# Fitting a nanobody to the helix and strand of a lipid-transfer protein

A methionine sits on a helix of our target, with glutamates and glutamines beside it and a β-strand close by. It marks a site that mixes oily surface with polar and charged groups. The target is non-specific lipid-transfer protein-like 1 from Syrphini, and the binder is a nanobody.

Target sequence: MNSQVIIEKIMEKMQAVDPAERTIFVIYQFHFTKADGTPSKSFVFDLKDLKIYEGTTDKADGEVTIIDEDFYALVSKKMSLDEYIASGKAKMSGNVSDLKKLVEKYHI

Starting nanobody: EVQLVESGGGLVQAGGSLGLSCSASGLRLVAILMGWYRQAPGKQREFVARIKFSGTTEYADTVKGRFTISRDNAKNTVYLQMNSLKPEDTAVYYCSSLYLRGLEYWGQGTLVTVSS

The two are predicted to dock like this:
Amino acid sequence: MNSQVIIEKIMEKMQAVDPAERTIFVIYQFHFTKADGTPSKSFVFDLKDLKIYEGTTDKADGEVTIIDEDFYALVSKKMSLDEYIASGKAKMSGNVSDLKKLVEKYHI
Amino acid sequence: EVQLVESGGGLVQAGGSLGLSCSASGLRLVAILMGWYRQAPGKQREFVARIKFSGTTEYADTVKGRFTISRDNAKNTVYLQMNSLKPEDTAVYYCSSLYLRGLEYWGQGTLVTVSS
């Protein structure tokens, strides 16, 4: 399942959340790669304004590089974020706790 | 200010083809849904086609098999390829885009005239 299909499902989840129940207000930079490490696309998940766009930002509170194929497993909670980090597959910066909260709130 | 700009309208003979495009300017956002609607003189605006970010499409029955919607997510652009045009396809064609939090934009429209 490619990252654009997964992002669409996440947007549908975000669309369904009652604005009064929002608890996550961070900006997260995602970089997707192929399994061989070749860069693919990048997306900014701006949870402060509830916006998603392709590209990069200098205003991110955290940054993560994920292999396209692992993205579904992570956001569907089929693989824990702790396990993925421990495996050494991810490059990350910023507060991991915020990323965990994001997955808990908007998992698919 | 966000603007959707349609292009590609014009005059075409029945049986002909025409391609429309619509680009969002001033906006980097990923659109959840992009679509085309049309309005003939004296009639209500009607749905033509829509496409999700993933590429999933939906068409009005009156255009199925003749029209094809597509999108280029990197360019925030939606396209409508119209084939086998009929005089009843004559209308102003409007593009629309829907974003998170119910944010929706509409273009100003482009006229398509199909002569018999």

All structures and outcomes here are a structural model's predictions, plausible but untested by experiment. Each mutant is made from the best design so far, the incumbent, and compared with it. Mutations are always in the nanobody, whose binding loops are CDR1, CDR2 and CDR3. Numbering runs sequentially along each chain, without an antibody scheme.

## 1. L29Q

Problem: Leu29 in CDR1 rests against target Lys51. What happens with glutamine in its place?

Solution: Predicted affinity increases, and L29Q is carried forward. Gln29 still meets Lys51, although binder Arg28 loses its hydrogen bond to the backbone of target Glu54. A polar amide probably suits a charged neighbor better than leucine does.

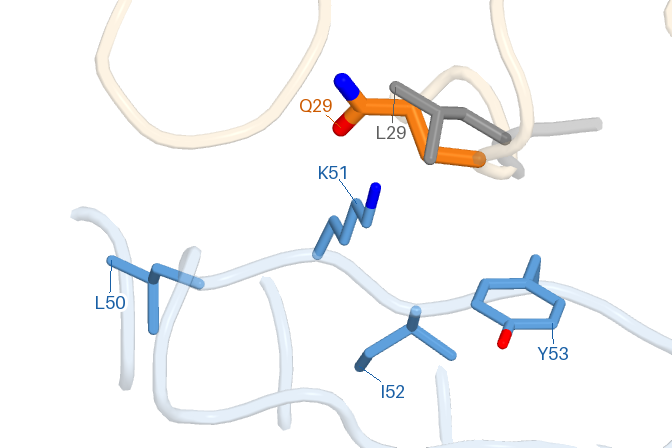
L29Q beside target Lys51 and Tyr53, with the old side chain gray, the new one orange and target residues blue. Dashes in these pictures mark polar contacts in a single prediction; only those that persist from model to model count as bonds in the text.

## 2. S54R+R101T

Problem: Ser54 in CDR2 touches target Val5 and hydrogen-bonds to Glu8. Arg101 in CDR3 lies on target Leu50 and bonds to the Asp49 backbone, near the like-charged Arg22. How do arginine at 54 and threonine at 101 fare?

Solution: The predicted loss is large. The model cannot place this mutant reliably, so any cause is a guess. Arginine may crowd the helix, or threonine may fall short of Leu50.

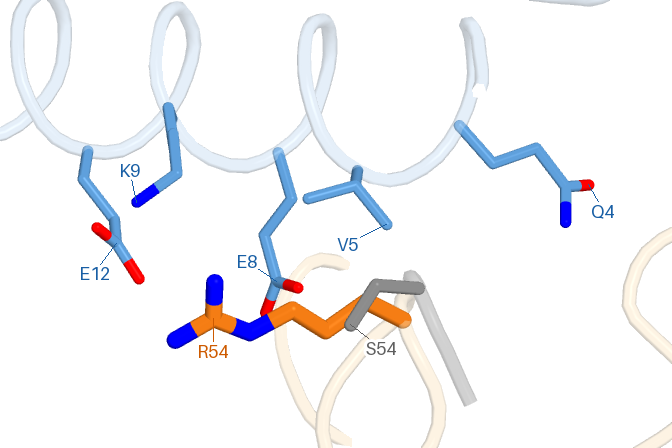
S54R near target Val5, Glu8 and Lys9.

## 3. S54H+L100Y

Problem: Binder Ser54 sits against target Val5 and Glu8, while Leu100 in CDR3 contacts target Met11 and Met14. What do aromatic rings do at both positions?

Solution: Predicted affinity is far lower, and no trustworthy complex emerges. Both original residues lie directly on the helix, so either rigid ring could be too bulky.

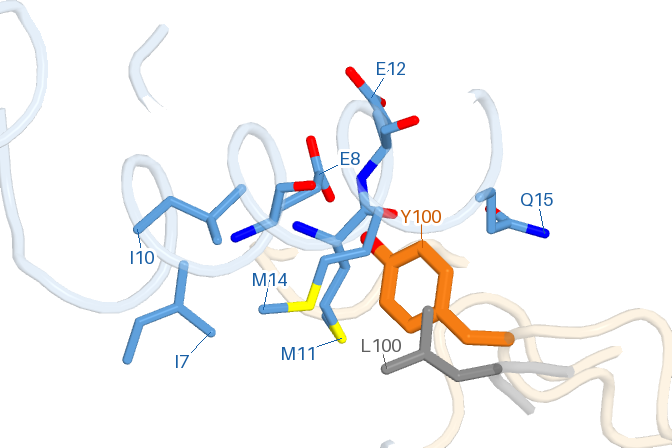
L100Y laid onto the earlier design's pose, near target Met11, Met14 and Gln15.

## 4. V30I+I32M

Problem: In CDR1, Val30 touches target Met11, Ile52 and Tyr53, pairing its backbone with that of Ile52. Binder Ile32 meets target Met11 and Gln15. Does the site prefer isoleucine at 30 and methionine at 32?

Solution: The mutant is superior by the score and becomes the incumbent. Ile30 adds target Phe43 to its contacts, and Met32 adds target Glu12. Elsewhere, the binder's Arg101 backbone bonds to target Gln15, while binder Phe53 slips off target Glu8 and Phe43. The longer side chains plausibly fill the space around Met11 better, though neither can be credited alone.

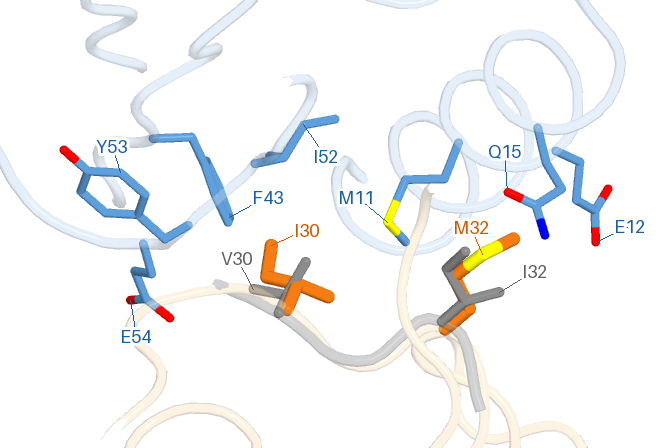
V30I+I32M with target Met11, Glu12, Gln15 and Phe43.

## 5. Y99V

Problem: Tyr99 in CDR3 only grazes target Gln15. Does trading its ring for valine matter?

Solution: Predicted affinity is essentially unchanged, so Tyr99 stays. Valine makes similarly faint contact, suggesting that this side chain contributes little. The backbone of binder Gly102 gains a bond to Gln15, while Arg101 loses its bond to target Asp49.

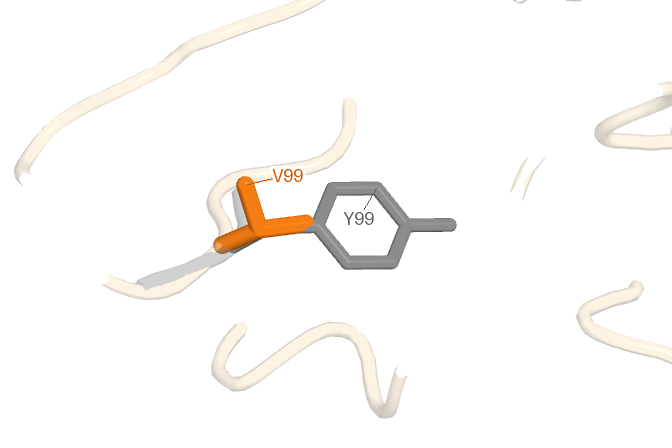
Y99V, with no target residue close enough to draw.

## 6. R28E+S54R

Problem: Arg28 in CDR1 leans on target Tyr53 and bonds to the Thr56 backbone, and binder Ser54 meets target Val5 and Glu8. What follows from a negative charge at 28 and a positive one at 54?

Solution: Predicted affinity decreases sharply, with no dependable binding geometry. Both mutants containing S54R fare badly, hinting that arginine fits poorly despite the acidic Glu8 nearby. The charge reversal at 28 may also contribute.

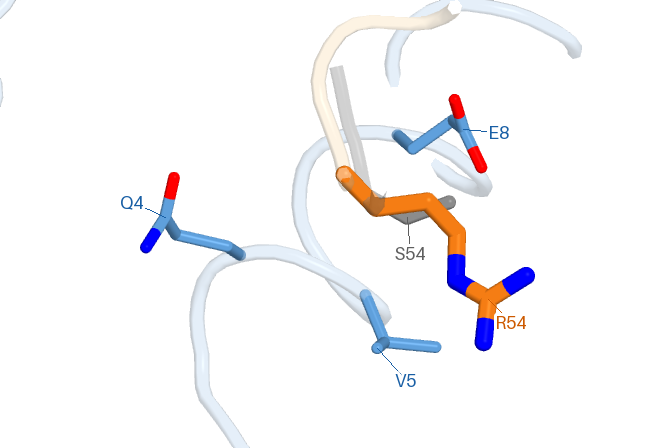
S54R beside target Gln4, Val5 and Glu8.

## 7. Q29F+F53T

Problem: Binder Gln29 touches target Lys51. Phe53 in CDR2 covers target Gln4, Ile7 and Met11, and its backbone bonds to Glu8. What if position 29 gains a ring and 53 gives one up?

Solution: The result is a predicted loss. Phe29 additionally reaches target Tyr53, but Thr53 contacts only Glu8 and Met11, and binder Arg101 leaves target Asp49 and Leu50. Reduced coverage of the helix is a likely cost, as is a nonpolar residue at 29.

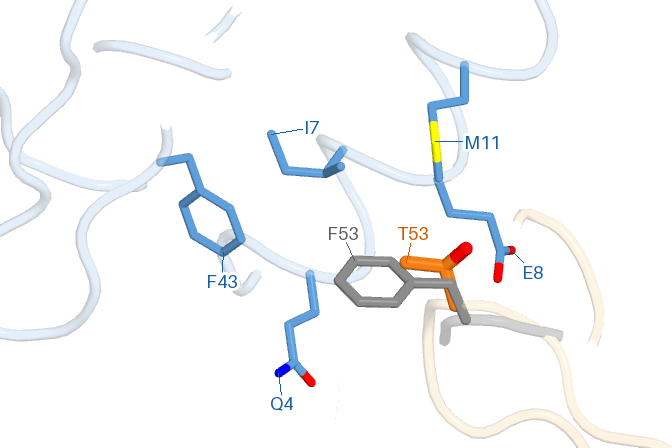
F53T among target Gln4, Ile7, Glu8 and Met11.

## 8. I30M+R101L

Problem: Binder Ile30 nestles among target Met11, Phe43, Ile52 and Tyr53, while Arg101 engages target Gln15, Asp49 and Leu50. Can methionine and leucine take over these roles?

Solution: This mutant is far inferior by the score. Met30 keeps the backbone pairing but trades target Met11 for Glu54. Leu101 touches target Pro19 and Leu50 without arginine's hydrogen bonds. Either change could account for the drop.

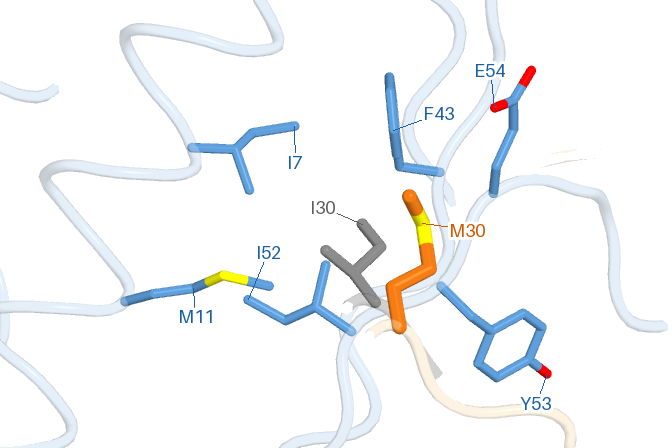
I30M with target Met11, Phe43, Ile52, Tyr53 and Glu54.

## 9. R28W+R101F

Problem: Binder Arg28 and Arg101 lie on target Tyr53 and Leu50, and bond to the backbones of Thr56 and Asp49, respectively. How do aromatic replacements compare?

Solution: Predicted affinity is much lower, and the model finds no convincing arrangement. Rings lack arginine's charge and flexible reach, which may matter at either position.

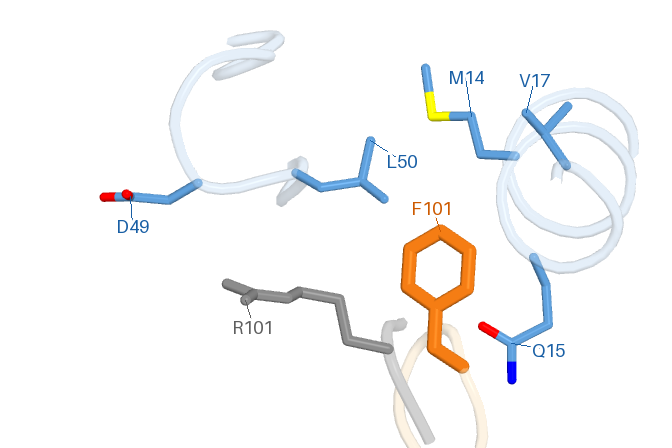
R101F laid onto the earlier design's pose, near target Gln15, Asp49 and Leu50.

## 10. Y99N+R101Y

Problem: Binder Tyr99 brushes target Gln15, and Arg101 contacts target Gln15, Asp49 and Leu50. What if CDR3 carries asparagine at 99 and tyrosine at 101?

Solution: A large predicted loss follows, with the nanobody's placement uncertain. Because position 99 tolerates valine, replacing Arg101 is the likelier cause, although this pair cannot prove it.

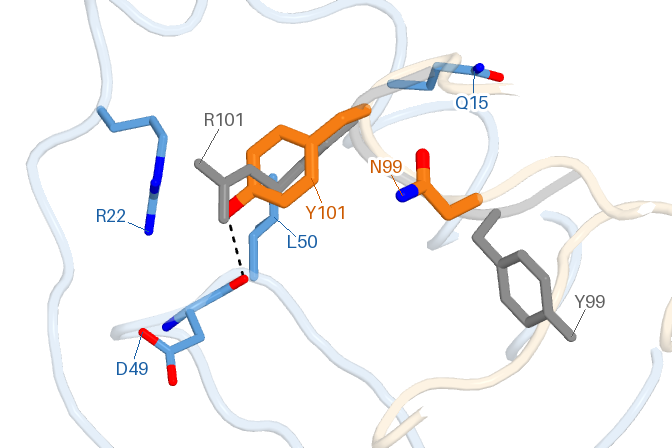
Y99N+R101Y near target Gln15, Arg22, Asp49 and Leu50.

## 11. I30E+M32H

Problem: Binder Ile30 and Met32 share target Met11. The former also meets target Phe43, Ile52 and Tyr53, and the latter Glu12 and Gln15. How does this patch respond to glutamate and histidine?

Solution: Predicted affinity decreases steeply, and the model settles on no reliable complex. Burying glutamate among nonpolar residues is probably costly, since its charge must shed water without finding a partner. Histidine's share is unknown.

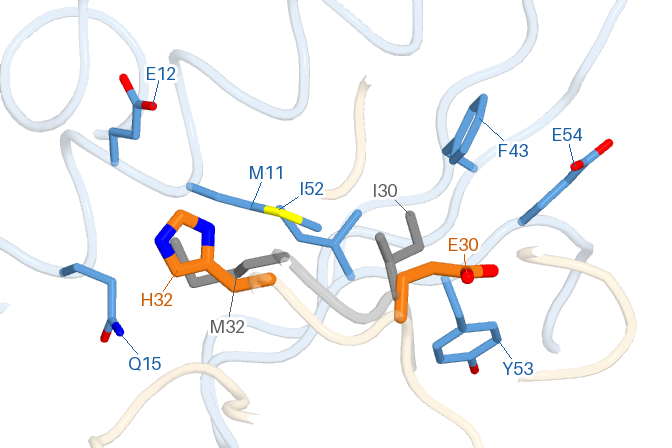
I30E+M32H beside target Met11, Gln15, Phe43 and Ile52.

## 12. Q29P+F53W

Problem: Binder Gln29 contacts target Lys51, and Phe53 lies over target Gln4, Ile7 and Met11. What do proline at 29 and tryptophan at 53 bring?

Solution: The score is about level, and the incumbent stays. Pro29 retains Lys51. Trp53 spreads onto target Glu8 and Phe43 and adds a backbone bond to Gln4. However, binder Ser54 loses its packing on the helix, and framework Asn73 its bond to Gln4, so gains and losses may cancel.

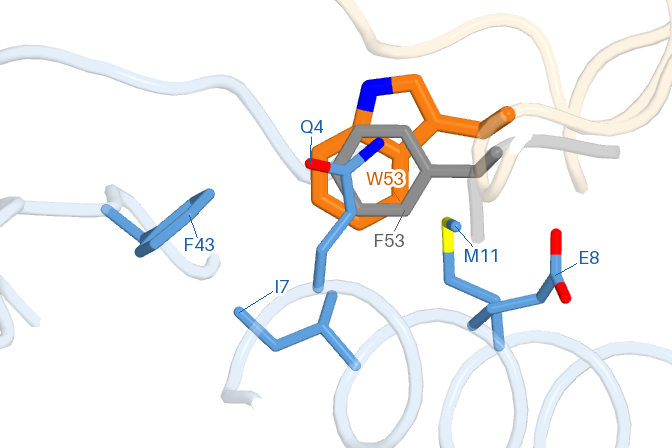
F53W against target Gln4, Ile7, Glu8, Met11 and Phe43.

## 13. R28Y+S54A

Problem: The side chains of binder Arg28 and Ser54 hydrogen-bond to the target's Thr56 backbone and Glu8, respectively. What changes with tyrosine and alanine?

Solution: Predicted affinity holds roughly steady, and neither mutation is kept. Those bonds disappear, as does the link from binder Arg101 to target Asp49. Tyr28 still rests on target Tyr53, and Ala54 preserves serine's packing and backbone bond. Small size at 54 appears to matter more than the hydroxyl.

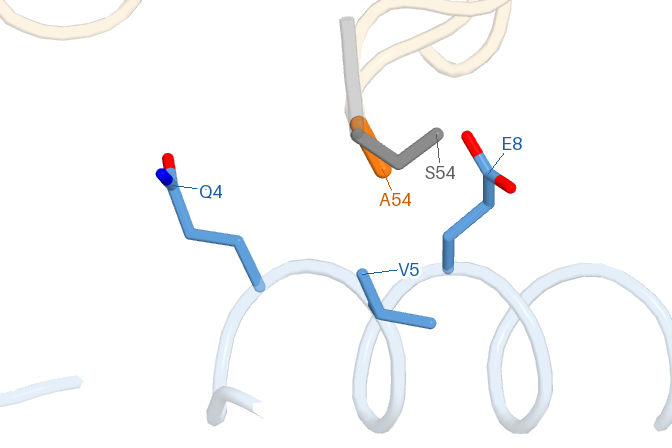
S54A next to target Gln4, Val5 and Glu8.

## 14. I30A+Y99H

Problem: Binder Ile30 contacts target Met11, Phe43, Ile52 and Tyr53, whereas Tyr99 scarcely reaches target Gln15. What is the effect of alanine at 30 and histidine at 99?

Solution: There is no clear predicted change, so the incumbent remains. Ala30 keeps only the backbone pairing with Ile52, His99 stays peripheral, and binder Lys52 loses its salt bridge to target Glu12. Other contacts may compensate: binder Phe53 regains target Glu8 and Phe43, and the backbone of binder Ala74 bonds to target Glu54.

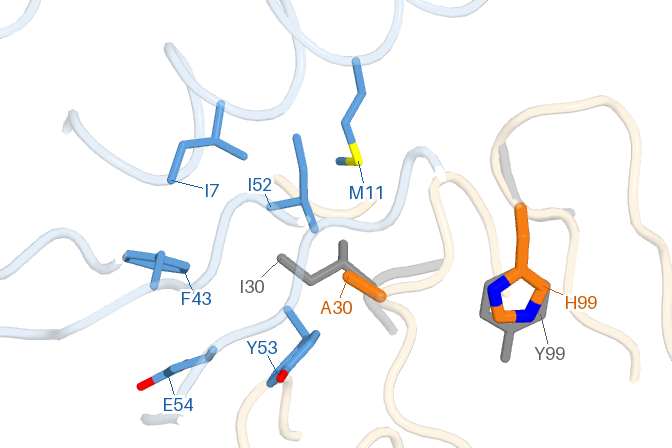
I30A+Y99H with target Met11, Phe43, Ile52 and Tyr53.

## 15. K52L+F53I

Problem: Lys52 in CDR2 lies along target Glu8 and forms a salt bridge with Glu12. Its neighbor Phe53 covers target Gln4, Ile7 and Met11. How do branched nonpolar residues perform here?

Solution: They are far inferior by the score. The nanobody moves to another surface, with Leu52 against target Asp70, Met79 and Tyr84, and Ile53 against target Glu69. Removing both charge and ring probably undoes CDR2's match to the acidic, partly oily helix.

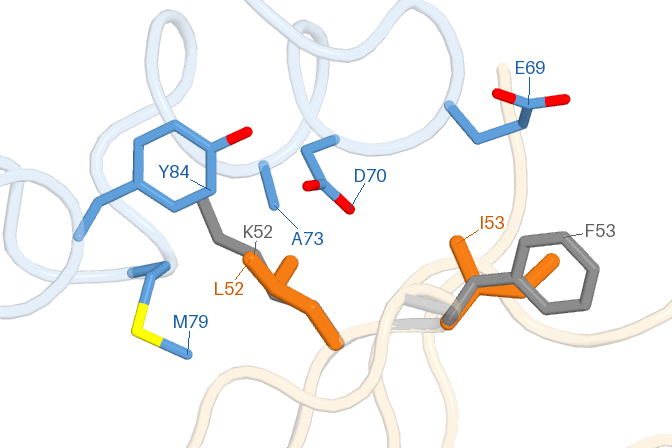
K52L+F53I near target Glu69, Asp70, Met79 and Tyr84, with the old binder laid onto the new pose.

## 16. R28N+F53L

Problem: Binder Arg28 meets target Tyr53 and Thr56, and Phe53 spans the target helix from Gln4 to Met11. Where do the smaller asparagine and leucine leave the design?

Solution: Predicted affinity is lower. Asn28 keeps only Tyr53. Leu53 touches target Gln4, Ile7 and Glu8 but misses Met11, which binder Ile30 also releases, and the salt bridge to target Glu12 breaks. Looser packing around Met11 is a plausible contributor.

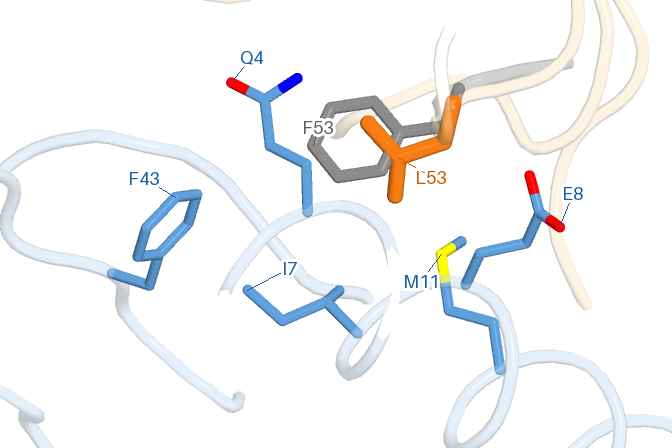
F53L near target Gln4, Ile7, Glu8 and Met11.

## 17. F53W+G102N

Problem: Binder Phe53 sits on target Gln4, Ile7 and Met11, while Gly102 in CDR3 just skims target Gln15. What comes of pairing tryptophan with asparagine?

Solution: The pair yields a predicted gain and becomes the incumbent. Trp53 again extends to target Glu8 and Phe43 and bonds to Gln4, while binder Asn73 loses Gln4 and Ser54 its packing on Glu8. Asn102 settles against Gln15, bonding through both backbone and side chain. The binder's Tyr99 backbone also bonds to Gln15, and Leu100 reaches target Ile52. Since F53W only breaks even alongside Q29P, the Gln15 network may supply the gain, unless proline masks a benefit of tryptophan.

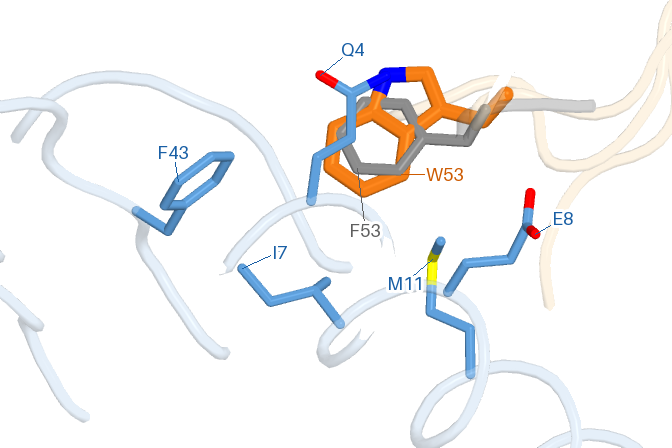
F53W with target Gln4, Ile7, Glu8, Met11 and Phe43.

## 18. Q29L+N102G

Problem: Binder Gln29 rests on target Lys51, and Asn102 hydrogen-bonds to target Gln15. What happens when both return to their starting identities?

Solution: Predicted affinity decreases greatly. Leu29 still touches Lys51, but Gly102 hardly meets Gln15, and the Tyr99 backbone bond vanishes. This fits a role for the Gln15 network, though undoing the favorable L29Q probably costs something too.

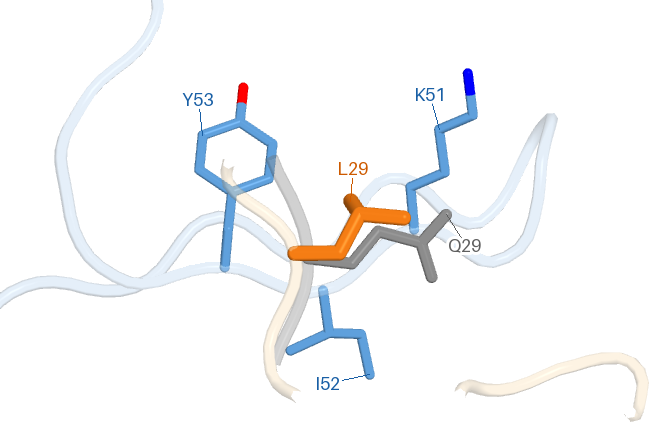
Q29L beside target Lys51, Ile52 and Tyr53.

## What this target wants

The best design is mutant 17, which carries L29Q+V30I+I32M+F53W+G102N. Its predicted affinity is far higher than the starting nanobody's, and its interface is modelled with confidence.

Final sequence: EVQLVESGGGLVQAGGSLGLSCSASGLRQIAMLMGWYRQAPGKQREFVARIKWSGTTEYADTVKGRFTISRDNAKNTVYLQMNSLKPEDTAVYYCSSLYLRNLEYWGQGTLVTVSS

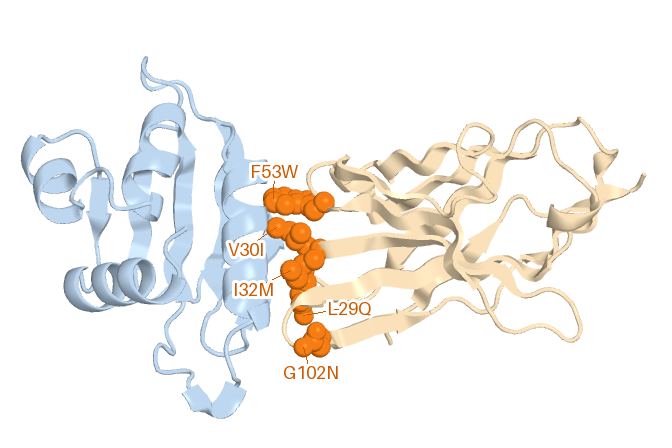
The final complex, with the target pale blue, the binder pale orange and side chains that differ from the start as orange spheres.

The predictions favor a nonpolar core around target Met11, built from binder Ile30, Met32, Leu100 and an aromatic residue at 53. Position 30 also pairs its backbone with target Ile52, and can shrink to alanine in at least one context.

Around that core, they favor polar partners: glutamine at 29 beside target Lys51, lysine at 52 opposite target Glu12, and asparagine at 102 against target Gln15. Position 54 appears to need a small side chain, whereas 99 accepts valine or histidine and 28 accepts tyrosine. Binder Arg101 looks worth keeping, since every mutant replacing it shows a large predicted loss, even though its bond to target Asp49 seems dispensable.

The changes to avoid are inferred from paired mutations, so each is tentative. The predictions disfavor bulk at 54, tyrosine at 100, a charge at 30, a nonpolar residue at 52 and loss of the ring at 53.